# Reading edits to a minibinder for biotin carboxyl carrier protein

The target is the biotin carboxyl carrier protein of bacterial acetyl-CoA carboxylase: MKIYKVKVNGKVYEVELEAVSESAETIKTEAAPAQAAAPKAAVSGGNAVVKAPIAGKVLSIKVKVGDVVKKGQVVAVIEAMKLENEVPSTEEGTVTEIKANVGAAVNNGDALIVLG

The starting design is a 69-residue minibinder: SYSVRTYTASTEEERKILLKAHMDFMQEIADEFAGEKRVMKILREINRNFMKNFMSGKPMTVTYEKYDN

Predicted structure:
């Protein structure tokens, strides 16, 4: 019997596994995004860059040039150590450039998405 | 056996240590339970939550526990 527990800023995840028994999992709440409120065109000339938090291979890019993203919105998925790692945006803004290519290797700190 | 480790990350050095510890812990589970869909789904949720907090840039505290009998 093996139990793994991870607690991130007070949120607890528990994985309990036995050779032949069922598993128990804890599901955290999930906020669904996406309300199309009135668009606001307040574009300040900042150029935020969403960078790779880990080295790995880009599995997918979830956004396109012209998309509006929010802080914490998943914009890319990187495979590292046999796991899919979702990359949330560090800033809000409109995607102006996608620097990463699906299937390409990236390093920690490599630019993935440019926001305007 | 039983182990528990708690990481508090607010400096860049602490964040590097936490990220490595997180990836090592997740890798151990993934290696041991490769092919178990339920486990991989839970690991993906853990990674999602971890990355949201980590990429926010705010200080964070993470605890990893392992019980192996």
């Amino acid at each position: 019997m093996k139990i793994y527990k991870v607690k991130v800023n007070g949120k607890v995840y528990e994985v309990e596994l036995e050779a032949v028994s069922e598993s128990a999992e804890t599901i955290k709440t999930e906020a669904a995004p996406a309300q199309a409120a009135a668009p606001k065109a307040a574009v300040s000339g900042g150029n935020a860059v969403v960078k790779a938090p880990i080295a790995g291979k880009v599995l997918s890019i979830k956004v396109k040039v012209g998309d509006v993203v929010k802080k914490g919105q998943v914009v890319a998925v990187i495979e590292a150590m046999k796991l899919e790692n979702e990359v949330p945006s560090t800033e809000e803004g409109t995607v102006t450039e996608i620097k990463a290519n699906v299937g390409a290797a990236v390093n920690n700190g490599d630019a993935l998405i440019v926001l305007g | 056996s039983y182990s528990v480790r708690t990481y508090t990350a607010s400096t860049e050095e602490e964040r590097k240590i936490l990220l490595k510890a997180h990836m090592d812990f997740m890798q151990e589970i993934a290696d041991e339970f490769a092919g178990e869909k339920r486990v991989m789904k839970i690991l993906r949720e853990i990674n999602r939550n971890f990355m949201k907090n980590f990429m926010s840039g705010k200080p964070m505290t993470v605890t990893y526990e392992k019980y192996d009998n």

The binder's second strand pairs with the target's M1–N9 stretch. Its two helices cover target Y4, V6, V8, Y13 and V15, along with a second patch around target P53, I54 and M81–T90.

Every structure and binding outcome here is computed, and none is measured. Each mutant is made from, and compared with, the best design so far, called the incumbent. Residues are the binder's unless marked as the target's.

## R44D, R48I and E65P

Q: Do R44D, R48I and E65P tend to improve or spoil binding?

A: They are predicted to spoil it, and the starting design stays. No reliable pose emerges. Originally R44 grazes target E84, R48 forms a salt bridge with target E86, and E65 shares backbone hydrogen bonds with target K5. Proline lacks the amide hydrogen for strand pairing, a plausible cause, though losing the salt bridge could also matter.

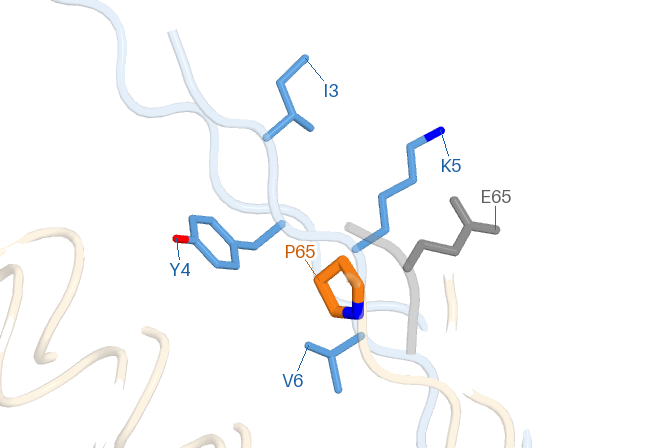
E65P near target I3–V6, with the old side chain gray, the new one orange and target residues blue. These views use one predicted model apiece and draw its polar contacts as dashes; the text follows the consensus of the predictions, so the two can differ.

## L19G

Q: Does L19G cost us anything in binding?

A: No, predicted binding holds, and the incumbent stays. In the first helix, leucine rests on target I54, whereas glycine only brushes target N108. The pose shifts and breaks R48's salt bridge, but new packing around target A80–K82 may compensate.

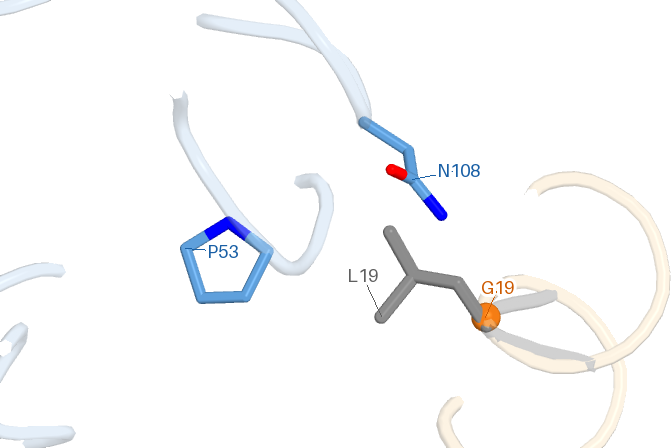
L19G near target P53 and N108, with the old binder overlaid on the new pose.

## R38K

Q: Would the R38K mutant be preferred over the incumbent?

A: No, neither is predicted to bind better, so the edit is dropped. Arginine has no stable contact, and the similarly charged lysine just skims target V20 and E22. N49 loses its hydrogen bond to target Y13 without evident cost.

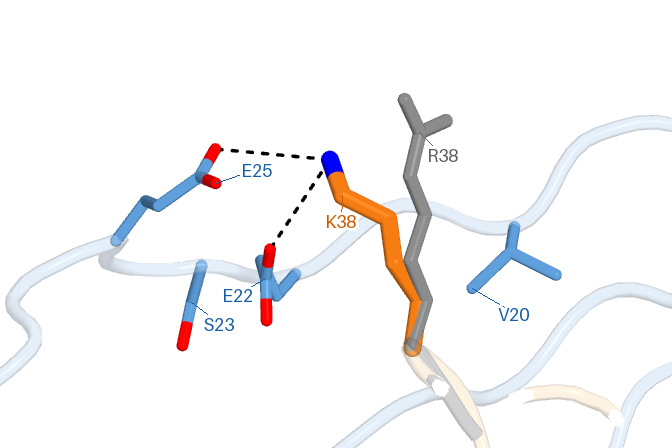
R38K near target V20 and E22.

## I46M

Q: What does I46M do to binding?

A: It strengthens predicted binding and is carried forward. From the second helix, isoleucine contacts target V6 and Y13, and methionine reaches target V8 too. Its longer, flexible chain probably fits this hydrophobic surface better. E28 also gains a hydrogen bond to target Y4.

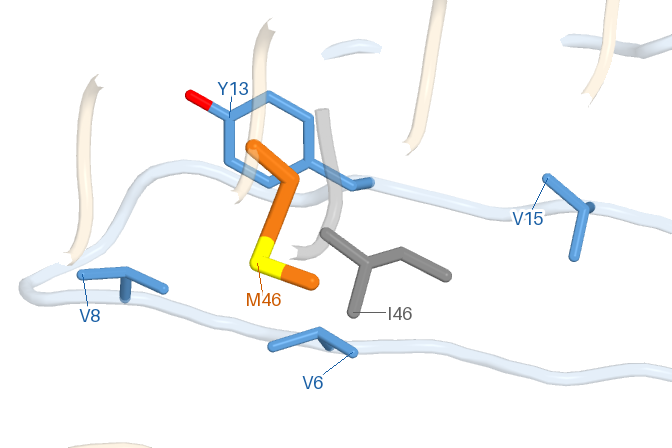
I46M among target V6, V8, Y13 and V15.

## M40Y, M46V and N47W

Q: How would you describe the impact of M40Y, M46V and N47W?

A: Negative, the prediction suggests, so the incumbent stays. Y40 keeps methionine's contact with target L83, but the shorter V46 loses target V8. W47 trades asparagine's hydrogen bond to target N85 for one to target E86's backbone, and meets target P53. Either trade could be responsible.

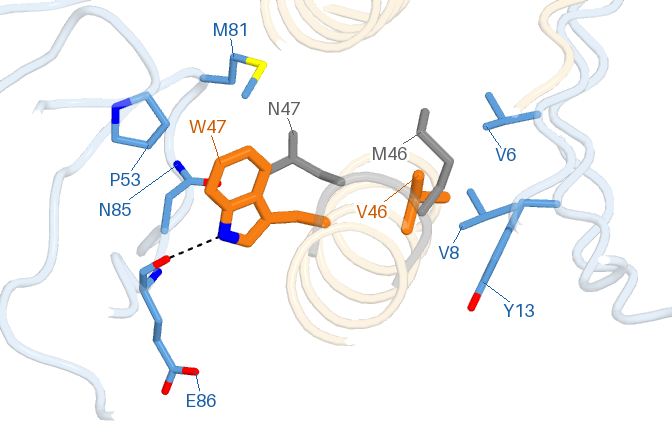
N47W and M46V with target V6, V8, Y13, P53, N85 and E86.

## I42V, N49Y and M51W

Q: Do I42V, N49Y and M51W tend to improve or spoil binding?

A: They are predicted to improve it, and all are kept. V42 still touches target V15. Y49 replaces a hydrogen bond to target Y13 with packing against target V8, K11 and Y13. W51 retains target P53 and I54, adds target P88 and hydrogen-bonds to target N85. The broad rings plausibly bury more surface, though no edit is isolated.

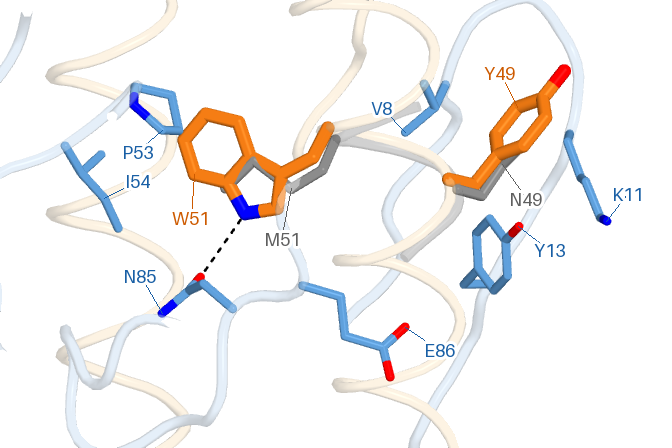
M51W and N49Y with target V8, K11, Y13, P53, I54 and N85.

## F25M, A30E and P59G

Q: Do F25M, A30E and P59G cost us anything?

A: Yes, predicted binding drops, and the incumbent stays. M25 keeps phenylalanine's contact with target Y4 but loses target V6. E30 adds target L83 to alanine's contact with target K82, while D31's salt bridge to that lysine disappears, perhaps through competition. Loop position 59 grazes target N9 either way.

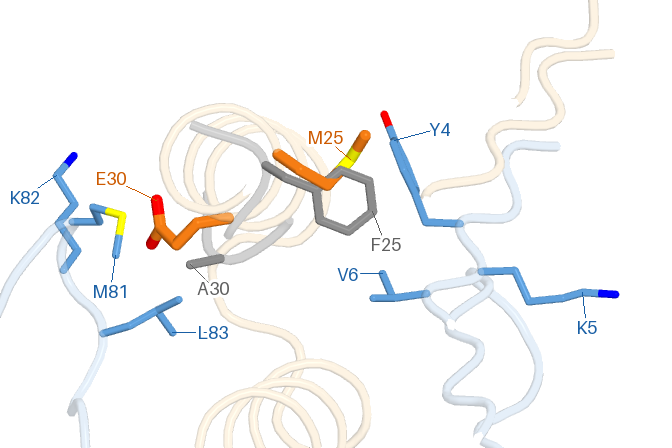
A30E and F25M with target Y4, V6, K82 and L83.

## I29M and V42I

Q: Would the mutant with I29M and V42I be preferred?

A: No, the two designs are predicted to bind about equally, so the incumbent stays. Position 29 still lies against target Y4, and position 42 against target V15. Both swaps appear to preserve the hydrophobic fit.

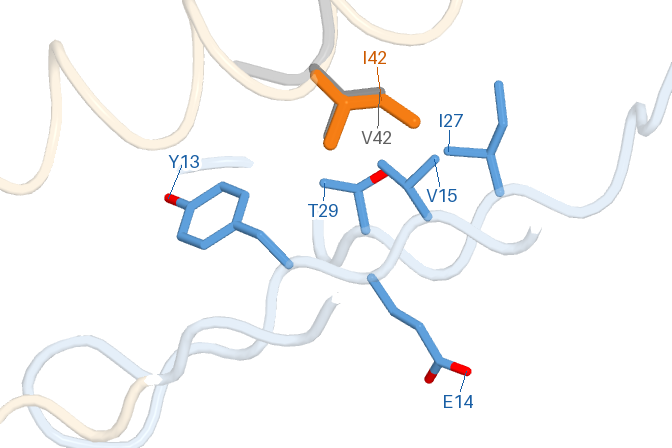
V42I near target Y13 and V15, with the old binder overlaid on the new pose.

## R38H, T63M and Y64D

Q: What do R38H, T63M and Y64D do to binding?

A: They greatly weaken predicted binding and are discarded. H38 only brushes target E16, and M63 preserves the backbone pairing with target K7. D64 still contacts target V6, but puts a charge where an aromatic ring covered that hydrophobic side chain. It is the likeliest cause, though untested alone.

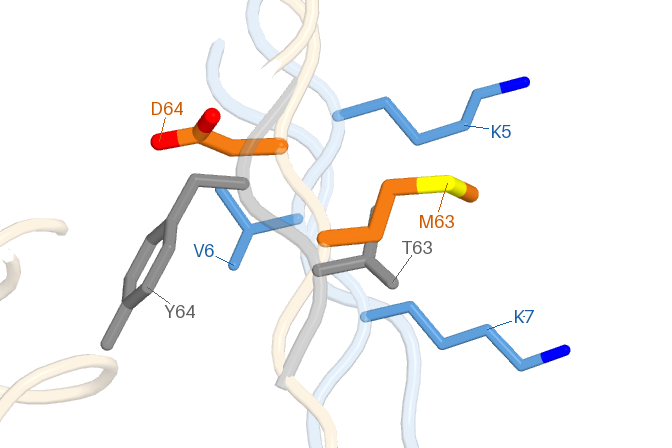
T63M and Y64D beside target K5, V6 and K7.

## M26Q, R38I and M46P

Q: How would you describe the impact of M26Q, R38I and M46P?

A: Strongly negative in the prediction, so the incumbent stays. The polar Q26 keeps target L83 and hydrogen-bonds to target N85, but loses target M81. I38 skims target V20. P46 gives up target V6 and V8, retaining only target Y13, and proline may also distort the helix.

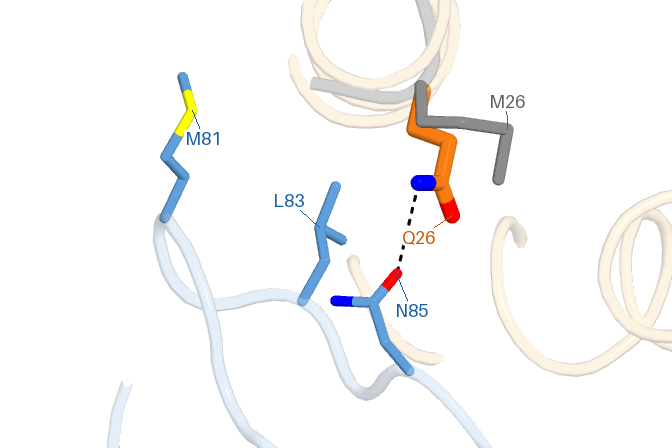
M26Q near target M81, L83 and N85.

## Q27A, M46F and P59A

Q: Do Q27A, M46F and P59A tend to improve or spoil binding?

A: They are predicted to spoil it, and none is kept. Positions 27 and 59 make only glancing contacts before and after. F46 meets target V6, V8 and Y13 just as methionine does, so these contacts do not explain the result. The rigid ring may fit less comfortably.

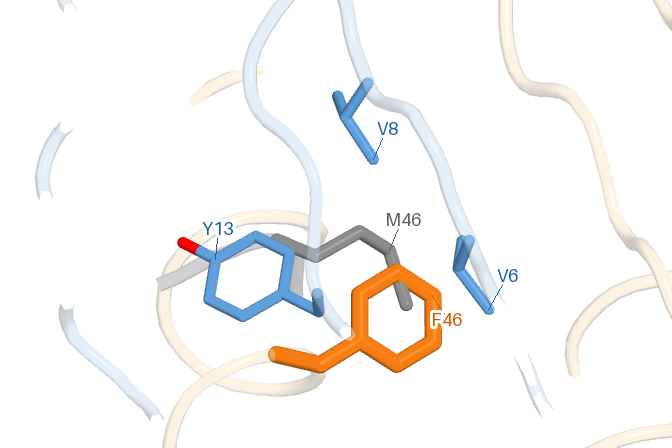
M46F against target V6, V8 and Y13.

## M23A, Y67K and D68S

Q: Do M23A, Y67K and D68S cost us anything?

A: No, predicted binding holds, and the incumbent stays. A23 loses target I54 but keeps target M81. K67 gives up packing on target M1 and I3 yet preserves the backbone pairing, while S68 loses the salt bridge to target K2. The strand's end seems to depend more on backbone than on side chains.

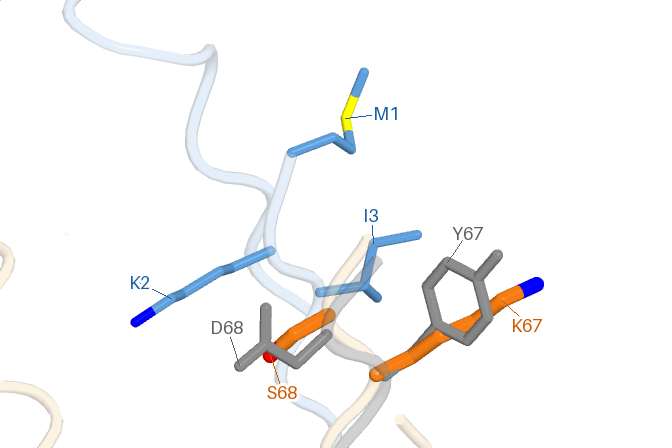
Y67K and D68S beside target M1, K2 and I3.

## K41R and K52L

Q: Would the mutant with K41R and K52L be preferred?

A: No, predicted binding is about the same, so neither edit is kept. Position 41 has no stable contact either way. Where K52 merely grazes target P88, leucine settles against target G72, P88 and T90. Losses elsewhere, including E32's hydrogen bond to target Y4, may offset this.

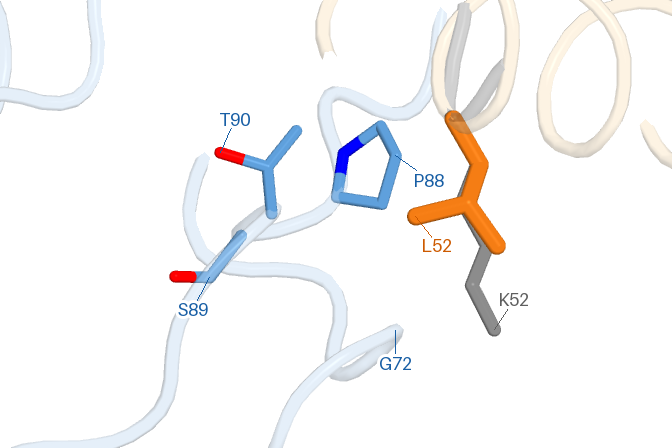
K52L near target G72, P88 and T90, with the old binder overlaid on the new pose.

## F25L, E36K and R48W

Q: What do F25L, E36K and R48W do to binding?

A: Nothing notable is predicted, and the incumbent stays. L25 keeps target Y4 but loses target V6, and loop position 36 remains peripheral. W48 exchanges the salt bridge to target E86 for packing and a backbone hydrogen bond at target G72, so that bridge appears replaceable.

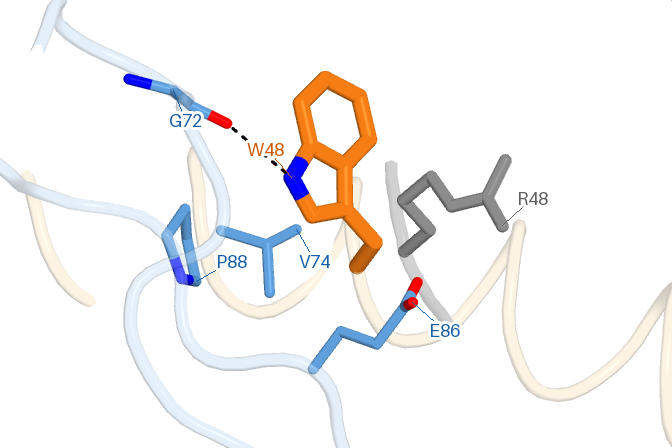
R48W near target G72, V74, E86 and P88.

## E13A, I29M and K52L

Q: How would you describe the impact of E13A, I29M and K52L?

A: Positive, according to the prediction, and all are carried forward. Position 13 has no stable contact before or after, M29 stays on target Y4, and L52 again covers target G72, P88 and T90. I29M and K52L each appeared in neutral mutants, so the gain may reflect their combination or an indirect effect of alanine, which favors helices.

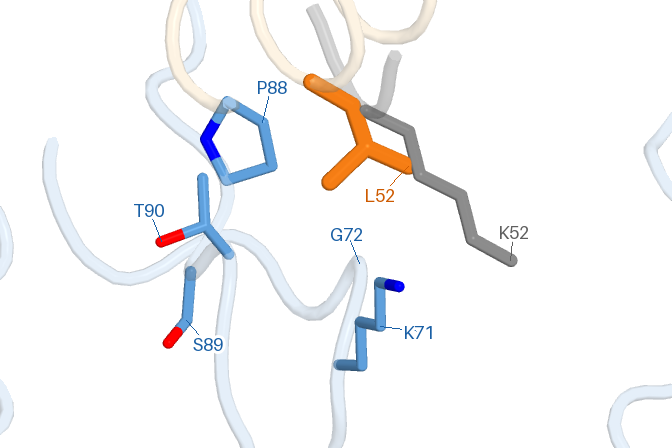
K52L against target G72, P88 and T90.

## V4K and E28M

Q: Do V4K and E28M tend to improve or spoil binding?

A: They are predicted to improve it, and both are kept. Position 4, in the first strand, makes no lasting contact either way. E28 has none in the incumbent, but methionine lies against target Y4, which F25 also regains. Better cover of that ring may explain the gain.

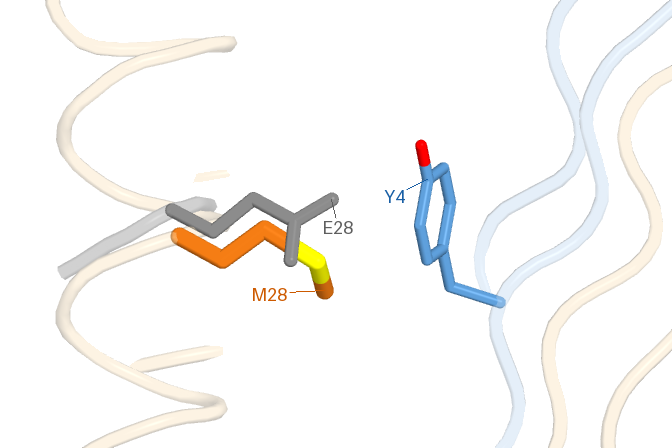
E28M beside target Y4.

## L52M

Q: Does L52M cost us anything?

A: Yes, predicted binding weakens, so leucine stays. Methionine keeps target P88 and touches target K71 and T90, but loses target G72. Leucine's compact, branched shape probably suits this spot better.

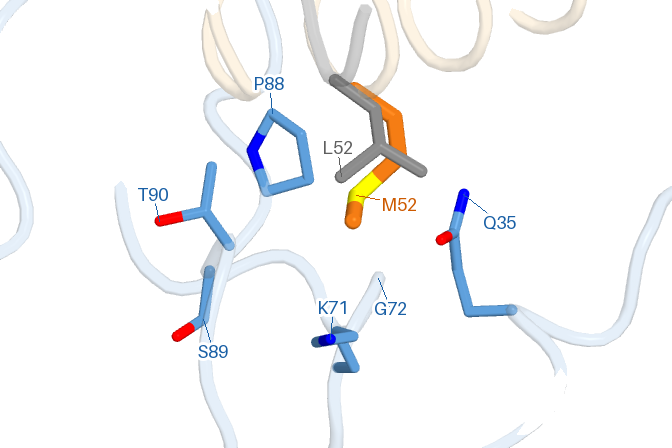
L52M near target K71, G72, P88 and T90.

## Q27L and V39M

Q: Would the mutant with Q27L and V39M be preferred?

A: Yes, it is predicted to bind better and becomes the incumbent. L27 packs against target M81 and K82, which glutamine only brushes. Position 39 moves from target L17 to target V15, where F33 and L43 also gain contact. This added hydrophobic packing plausibly outweighs M28's loss of target Y4.

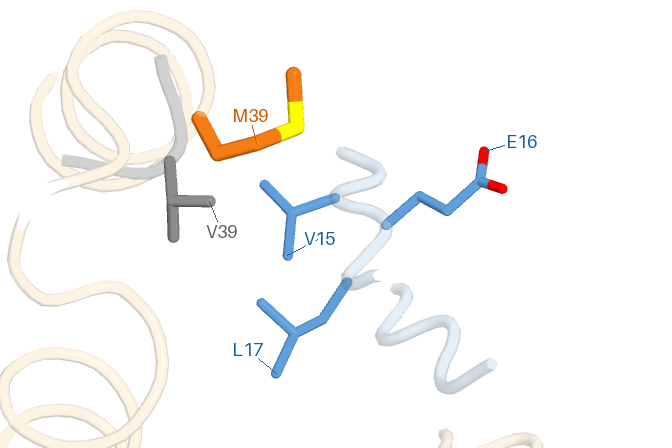
V39M near target V15, E16 and L17.

## What the target wants

That last mutant is the best overall, with a confidently modelled interface and far better predicted binding than the start: SYSKRTYTASTEAERKILLKAHMDFMLMMADEFAGEKRMMKVLREMNRYFWLNFMSGKPMTVTYEKYDN

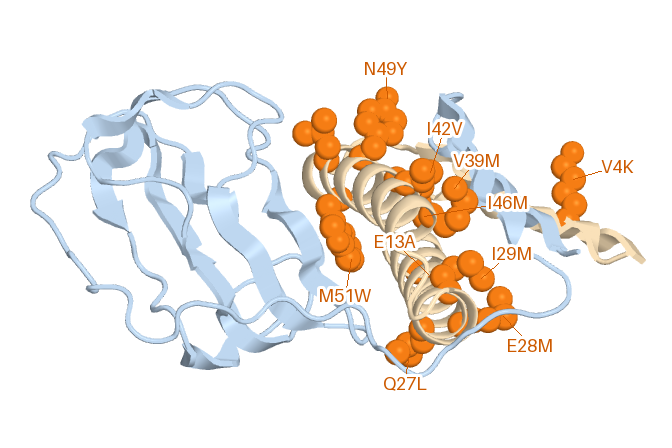
The final complex, with the target pale blue, the binder pale orange and side chains changed from the start as orange spheres.

The predictions favor an intact strand at binder positions 61–69, paired with target M1–N9, and hydrophobic cover over the neighboring target sheet. M46 and Y49 cover target V8 and Y13, F25 and Y64 meet target V6, M29 and F33 meet target Y4, and M39, V42 and L43 gather on target V15.

On the second patch, they favor M26 and L27 at target M81, W51 over target P53, I54 and P88 with a hydrogen bond to target N85, and leucine rather than methionine at 52. Positions 19, 48, 67 and 68 appear more forgiving.

Mutants with proline in the paired strand or second helix, a charge at 64, or a polar residue at 26 are predicted to fare poorly, as are those replacing M46. These warnings come from combined edits, so each remains an inference.